This binder is designed against an outer membrane beta-barrel protein from Bacteroidales.

Target sequence: MKKISIYAILIMTGLFTANTVCAQSLEWGDWWIGGKIGYGHDKADNGTKTNRFYIAPEFGYDLSNNWSFGMGFGYEIMNTKLDGDKYKAKAIVLTNYARYRYLNGNVLTLFVDGGYGVAGGDTDGVQFGLSPGLSVKITDHVKFQANIGYLGYRTGHFNGGNKGFGFNLDSSDLKFGIFYLF
Starting binder sequence: SLIKRLIFNIFMYAYAYNDYKLLKILKEKEGDEEYEELIKAVEEEMEEMKRRIAETSRELIEALQ

Structure prediction before any mutation:
């Protein structure tokens, strides 16, 4: 478990180091800015219901035809109900990811994001994993984006207070975004 | 161009900062000294990006005179 987490961070940090050396010789791709929103609903076996509202400004950079880096500065509100009682928790969510675009059409792009999220606030946690997604170019400067699902390791905030590895396709792992392409 | 290079350096600094925050949290929760070496590496990357930002900013100012 620790080695997988360290390996993921080494890959991300190694990409920074390699890109720093290579950036002096790279041909520039486009950068983009925008944000994602998400809504999730979850029901635990004990009857606990949780609604999640997620909003995150995001900034990204295309390094090549197939690779991008992205980062998000998110905010998530969780409303939990159990037996008529209501509880609210708020957290800041920082995300870093590398994006591999494996299908590039003129309008439609399919990709997988790999990276991590870290949450802090009323609830804490980390996640490491992969999130498949797609984007649709609306205009020359605007794209719509969706991330669909999550395969990876999640703790705390990201996993209802527990930890574990899994593949998730519930509503909380569906994010939509709109981005400006410069 | 110098503007694109500056934006890239700023982005990479912010990305490294998120890595730094993650590693600090993992070190605190797990107490593993292996994270300290990774934290130092990320700190060095952040300092390098700051140097490049300053250099590129200076070159841009000179180009705009």
């Amino acid at each position: 478990m620790k080695k997988i987490s360290i390996y993921a961070i080494l890959i991300m940090t190694g990409l920074f180091t390699a890109n720093t050396v290579c950036a002096q010789s790279l041909e520039w791709g486009d950068w983009w800015i925008g944000g994602k929103i998400g809504y999730g609903h979850d029901k635990a076996d004990n009857g606990t219901k949780t609604n999640r509202f997620y909003i995150a400004p995001e900034f990204g950079y295309d390094l090549s035809n197939n690779w991008s880096f992205g980062m998000g500065f998110g905010y998530e509100i969780m409303n939990t109900k159990l037996d008529g009682d209501k509880y609210k928790a708020k957290a800041i969510v920082l995300t870093n990811y590398a994006r591999y675009r494996y299908l590039n059409g003129n309008v439609l792009t399919l990709f997988v994001d790999g990276g991590y999220g870290v949450a802090g606030g009323d609830t804490d946690g980390v996640q490491f994993g992969l999130s498949p997604g797609l984007s649709v170019k609306i205009t020359d400067h605007v794209k719509f984006q969706a991330n669909i699902g999550y395969l990876g390791y999640r703790t705390g905030h990201f996993n209802g207070g527990n930890k574990g590895f899994g593949f998730n396709l519930d509503s909380s792992d569906l994010k939509f975004g709109i981005f400006y392409l410069f | 161009s110098l503007i694109k290079r500056l934006i890239f350096n700023i982005f990479m600094y912010a990305y490294a900062y998120n890595d730094y925050k993650l590693l600090k949290i993992l070190k605190e929760k797990e107490g593993d000294e292996e994270y300290e070496e990774l934290i130092k590496a990320v700190e060095e990357e952040m300092e390098e990006m700051k140097r490049r930002i300053a250099e590129t900013s200076r070159e841009l100012i000179e180009a705009l005179q």

Every structure and every outcome here is computed: a model's score for the interface stands in for binding, and nothing has been measured in a laboratory.

What happens when A41, a small residue on helix 2 of the starting design (the first current lead), becomes a longer, flexible methionine, A41M?

Result: Predicted affinity is essentially unchanged, so A41 stays. The alanine has no steady contact with the target, whereas M41 reaches the target's F16. The binder's placement shifts as well: Y15 gains a hydrogen bond to the backbone of T13, but F8 loses A23, M12 loses F16 and L22 loses I9. The new contact may simply be offset by those losses.

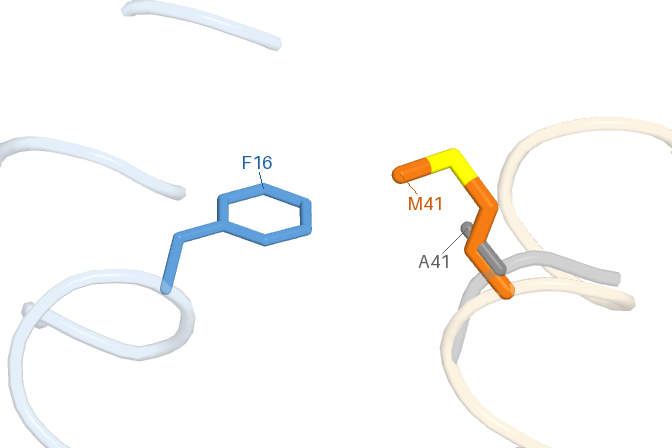
Close-up of A41M with target residue F16; the old side chain is gray, the new one orange and the target blue. The close-ups each come from a single predicted structure, whose polar contacts are dashed; a bond that most other predictions lack is treated as absent in the text.

What does R52K do on helix 2, where one positively charged side chain replaces another?

Result: The edit is predicted to be tolerated, with no real change, and R52 is kept. R52 lies against the target's T20, and K52 has no steady contact there. Elsewhere, D19 gains a contact with L10 while L22 gives up I9. Since the charge is the same before and after, it may matter more here than the touch on T20.

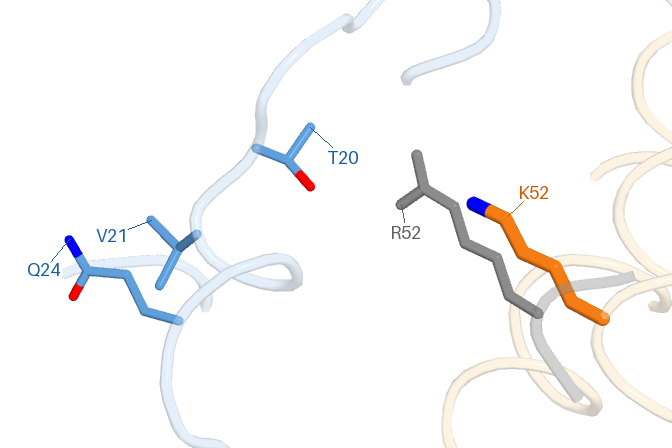
Close-up of R52K with target residues T20, V21 and Q24.

Can L22, in the middle of helix 1, be enlarged to tryptophan, L22W?

Result: This edit is predicted to be damaging, and the current lead keeps its leucine. L22 sits among the target's I9, Y116, V118, V126 and F128, a largely nonpolar group. The model cannot place W22 with confidence, so its contacts are unknown. Tryptophan is also nonpolar but much bulkier, so size is the likelier problem.

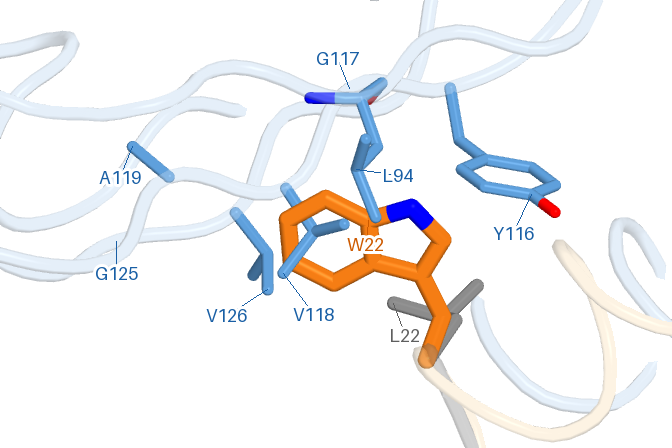
Close-up of L22W, laid onto the earlier design's pose, with target residues L94, Y116, G117, V118, A119, G125 and V126.

How does the design respond to K21Q, which swaps a charged lysine on helix 1 for a neutral, polar glutamine?

Result: Predicted affinity is higher, and Q21 joins the current lead. K21 only grazes the target's L94, while Q21 settles against it. N18 also gains a contact with F73, and F8 loses A23. A neutral side chain probably suits a nonpolar neighbor such as L94 better than a charged one does.

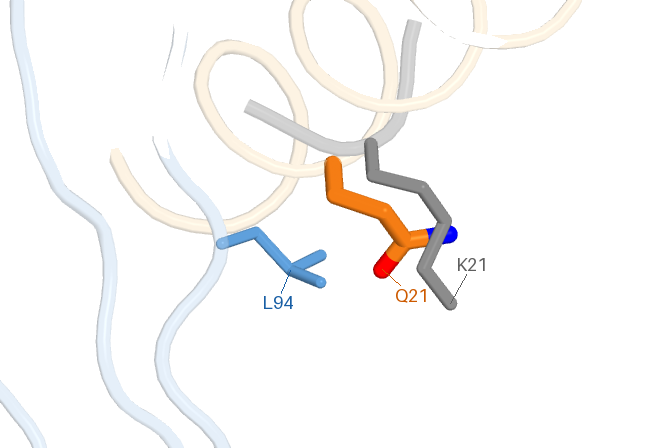
Close-up of K21Q with target residue L94.

What if E45, an acidic residue on helix 2, becomes the large aromatic phenylalanine, E45F?

Result: Predicted affinity is lower, and E45 remains. The glutamate makes only slight contact with the target's T17; F45 presses against it more firmly. In exchange, A14 on helix 1 loses its contact with F73. The extra contact at T17 evidently does not pay, and the contacts alone do not show why.

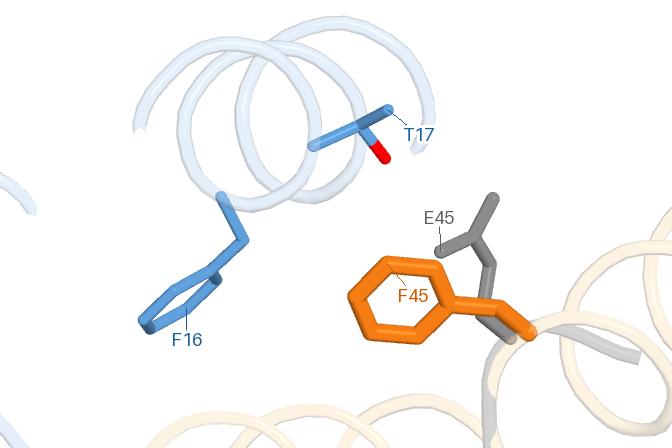
Close-up of E45F with target residues F16 and T17.

Does a slimmer, more flexible nonpolar side chain fare differently at the same place, as E45M?

Result: This one too is predicted to be damaging, so the current lead is unchanged. E45 still has its light touch on T17, but M45 has no reliable predicted position. Both replacements remove the negative charge, which may be what costs them, though no contact in the model demonstrates it.

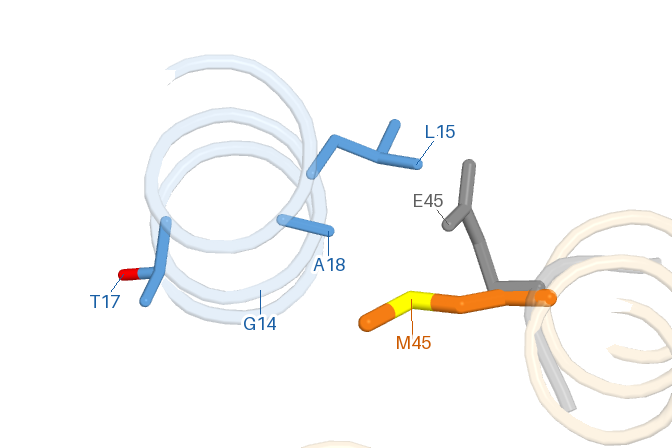
Close-up of E45M with target residues G14, L15, T17 and A18.

What does A14E do, placing a negative charge on helix 1 where a small alanine was?

Result: The edit is predicted to be severely damaging, with much lower affinity, and A14 is retained. A14 rests against the target's M71 and F73, both nonpolar. E14 cannot be placed with confidence. A charged group is probably costly beside such neighbors.

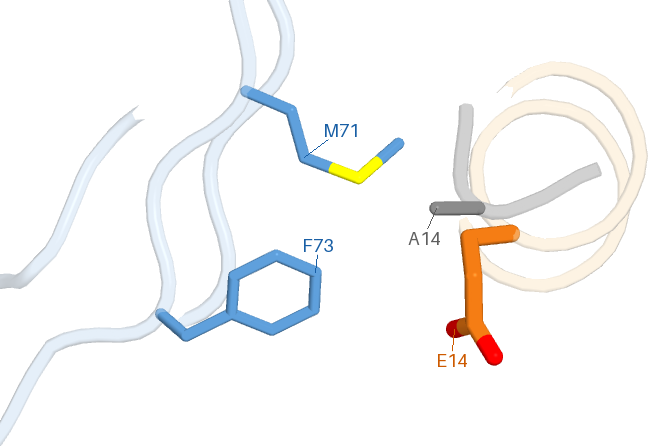
Close-up of A14E with target residues M71 and F73.

Can R52 on helix 2 give way to a short, uncharged threonine, R52T?

Result: Predicted affinity is lower, and the arginine stays. In the current lead R52 merely brushes the target's V21 and C22, and T52 has no steady contact at all. Lysine also lacked steady contact here yet was tolerated, so the loss of positive charge, or of length, is a more plausible cause than the loss of those light touches.

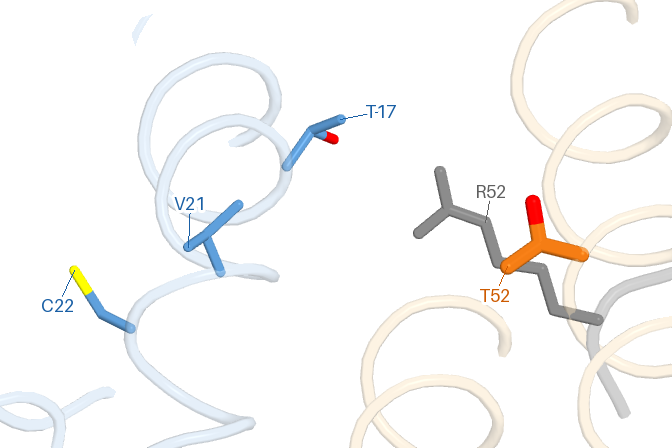
Close-up of R52T with target residues T17, V21 and C22.

What follows from a paired change on helix 1, F11P/N18Y, which puts proline at one position and a bulky aromatic at the other?

Result: Predicted affinity is much lower, and neither edit is carried forward. F11 sits against the target's F59, G60, Y61 and M71. N18 touches F73, L94 and N96, and its side chain hydrogen-bonds to N96 and to the backbone of T95, while its own backbone bonds to Y116. Neither new residue is placed confidently. Proline tends to disrupt helices, which may contribute, but the pair cannot be separated.

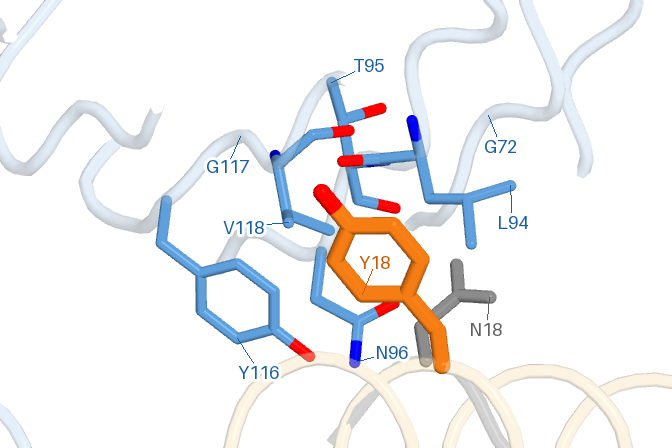
Close-up of N18Y, laid onto the earlier design's pose, with target residues G72, L94, T95, N96, Y116, G117 and V118.

What about F11R/L26Q, which replaces two nonpolar residues on helix 1 with a charged one and a polar one?

Result: The pair is predicted to be severely damaging, and the current lead keeps both F11 and L26. F11 has the same nonpolar and aromatic surroundings as before, whereas L26 only skims F128. The model gives no dependable position for R11 or Q26. Charge placed among F59, Y61 and M71 is a likely burden, but the share owed to each edit is unknown.

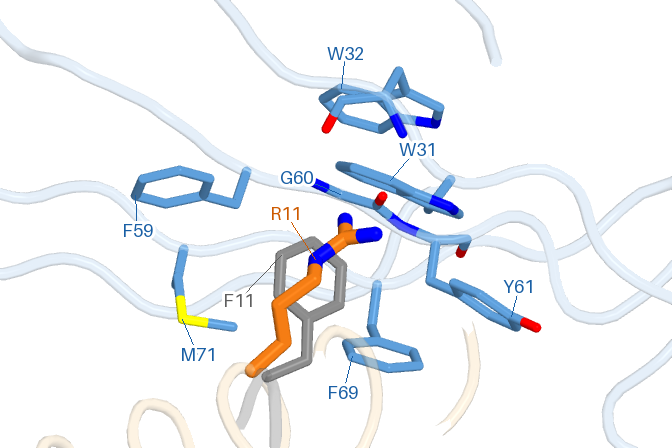
Close-up of F11R, laid onto the earlier design's pose, with target residues W31, W32, F59, G60, Y61, F69 and M71.

How does I25Y turn out, where a nonpolar residue toward the end of helix 1 becomes a larger aromatic with a hydroxyl group?

Result: The edit is predicted to be strongly advantageous, and Y25 enters the current lead. I25 touches only V118 on the target. Y25 keeps that contact and adds D124, G125 and V126. N18 also gains a side-chain hydrogen bond to the backbone of G72, while L22 loses V126. The larger side chain's wider reach probably explains much of the gain.

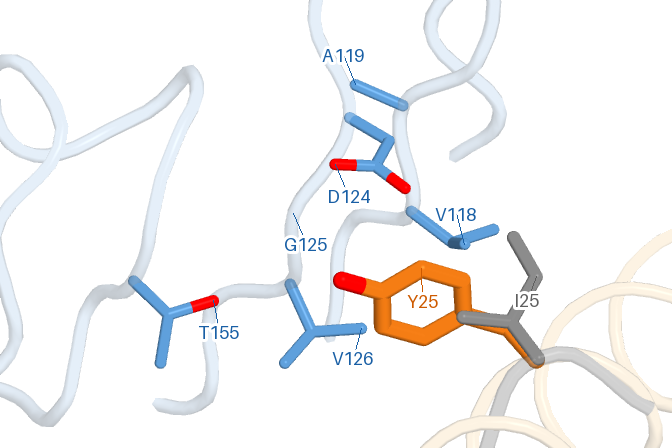
Close-up of I25Y with target residues V118, A119, D124, G125, V126 and T155.

What does N18M/L38A do, exchanging a polar residue on helix 1 for a nonpolar one and trimming a leucine on helix 2?

Result: Predicted affinity is far lower, and both original residues stay. N18 has side-chain hydrogen bonds to N96 and to the backbones of G72 and T95, plus a backbone bond to Y116. M18 has none of these, though it lies against M71, L94, T95 and N96. L38 touches Y7, and A38 touches L10 instead. Q21 also loses L94, and Y25 loses V118 and D124. Methionine's side chain cannot replace asparagine's hydrogen bonds, a likely part of the cost, but the trimmed leucine may contribute too.

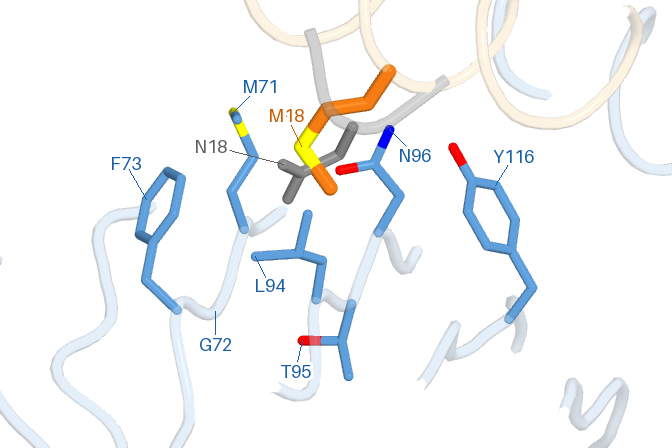
Close-up of N18M with target residues M71, G72, F73, L94, T95, N96 and Y116.

And A14R/R52V, which adds a positive charge on helix 1 and removes one from helix 2?

Result: This pair is predicted to be severely damaging, so A14 and R52 remain. Like A14, R14 lies against M71 and F73. R52 has just a faint touch on C22, and V52 has no steady contact. Y25 gains a hydrogen bond to D124 and L26 gains V126 and F128, but N18 loses F73 and its hydrogen bonds to the backbones of G72 and T95. A charge beside M71 and F73 is again a plausible problem, though the change at 52 could share the blame.

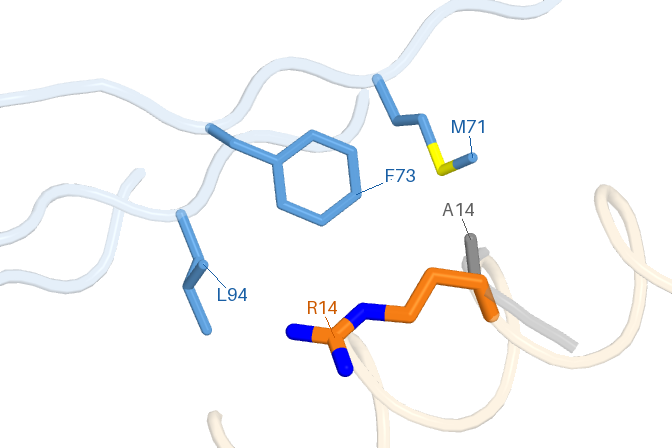
Close-up of A14R with target residues M71, F73 and L94.

What if two neighbors on helix 1 change together, A14F/Y15W, giving a large aromatic in place of alanine and a different aromatic in place of tyrosine?

Result: Predicted affinity is higher, and both edits are carried forward. F14 meets the same M71 and F73 as A14 did. Y15 touches T13, G14, F69, M71 and N96, and its side chain hydrogen-bonds to the backbones of T13 and Y97. W15 gives up those two bonds and G14, but keeps the other contacts and its backbone bond to N96. N18 loses its bond to the backbone of G72. F14 offers more nonpolar surface to M71 and F73, which may outweigh the losses, but the two edits are not tested apart.

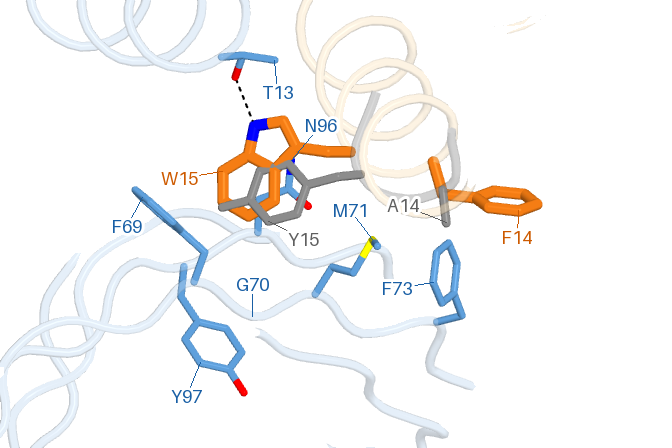
Close-up of A14F and Y15W with target residues T13, F69, G70, M71, F73, N96 and Y97.

Does A41M on helix 2 behave differently now that the rest of the binder has changed?

Result: It is predicted to be neutral, and the current lead keeps A41. Neither the alanine nor M41 has steady contact with the target. The one noted difference is at Y35, which gains I6. With no direct contact at 41, little effect is unsurprising.

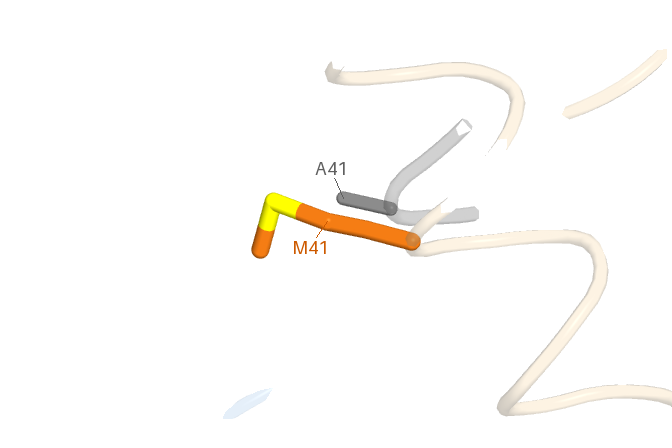
Close-up of A41M, with no target residue close enough to be drawn.

Can D19 on helix 1 lose its negative charge while staying nearly the same size, as D19N?

Result: Predicted affinity is about the same, so D19 stays. D19 hydrogen-bonds to the target's N96 and Y116 through its side chain, and to Y116 through its backbone. N19 keeps all of these and adds a hydrogen bond to T13 and contact with L10. Those additions bring no predicted benefit, and the contacts do not explain why.

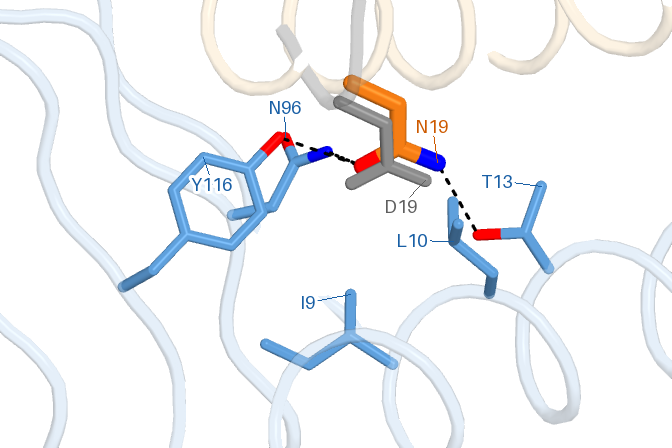
Close-up of D19N with target residues I9, L10, T13, N96 and Y116.

Which design stands at the end? It is the starting binder with K21Q, I25Y, A14F and Y15W, and its predicted affinity is far higher than the start's.

Final binder sequence: SLIKRLIFNIFMYFWAYNDYQLLKYLKEKEGDEEYEELIKAVEEEMEEMKRRIAETSRELIEALQ

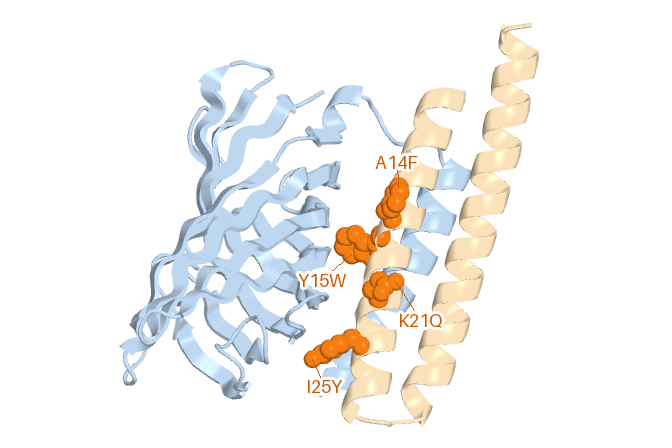
The whole final complex, with the target pale blue, the binder pale orange and the side chains that differ from the start shown as orange spheres.

What, then, does this target want from a binder? The predictions favor a helix 1 that carries most of the interface, with nonpolar and aromatic side chains broken by a few polar ones. I7, F8 and F11 lie near W31, and F11 also meets F59 and M71; replacing F11 with proline or arginine goes badly, though only in pairs. Position 14, beside M71 and F73, favors uncharged side chains: glutamate fails alone and arginine fails in a pair, while phenylalanine succeeds alongside W15. Position 22 favors leucine over tryptophan. Position 25 favors tyrosine, which reaches V118, D124, G125 and V126, and position 21 favors glutamine over lysine beside L94.

At 18, asparagine is the safer choice for its hydrogen bonds around T95, N96 and Y116, although both replacements were tried only in pairs. Position 19 accepts aspartate or asparagine. On helix 2, position 41 is permissive, 45 favors glutamate over phenylalanine or methionine, and 52 accepts arginine or lysine but not threonine. What to avoid, on these predictions, is charge against M71 and F73, excess bulk at 22, and the assumption that an added contact always helps.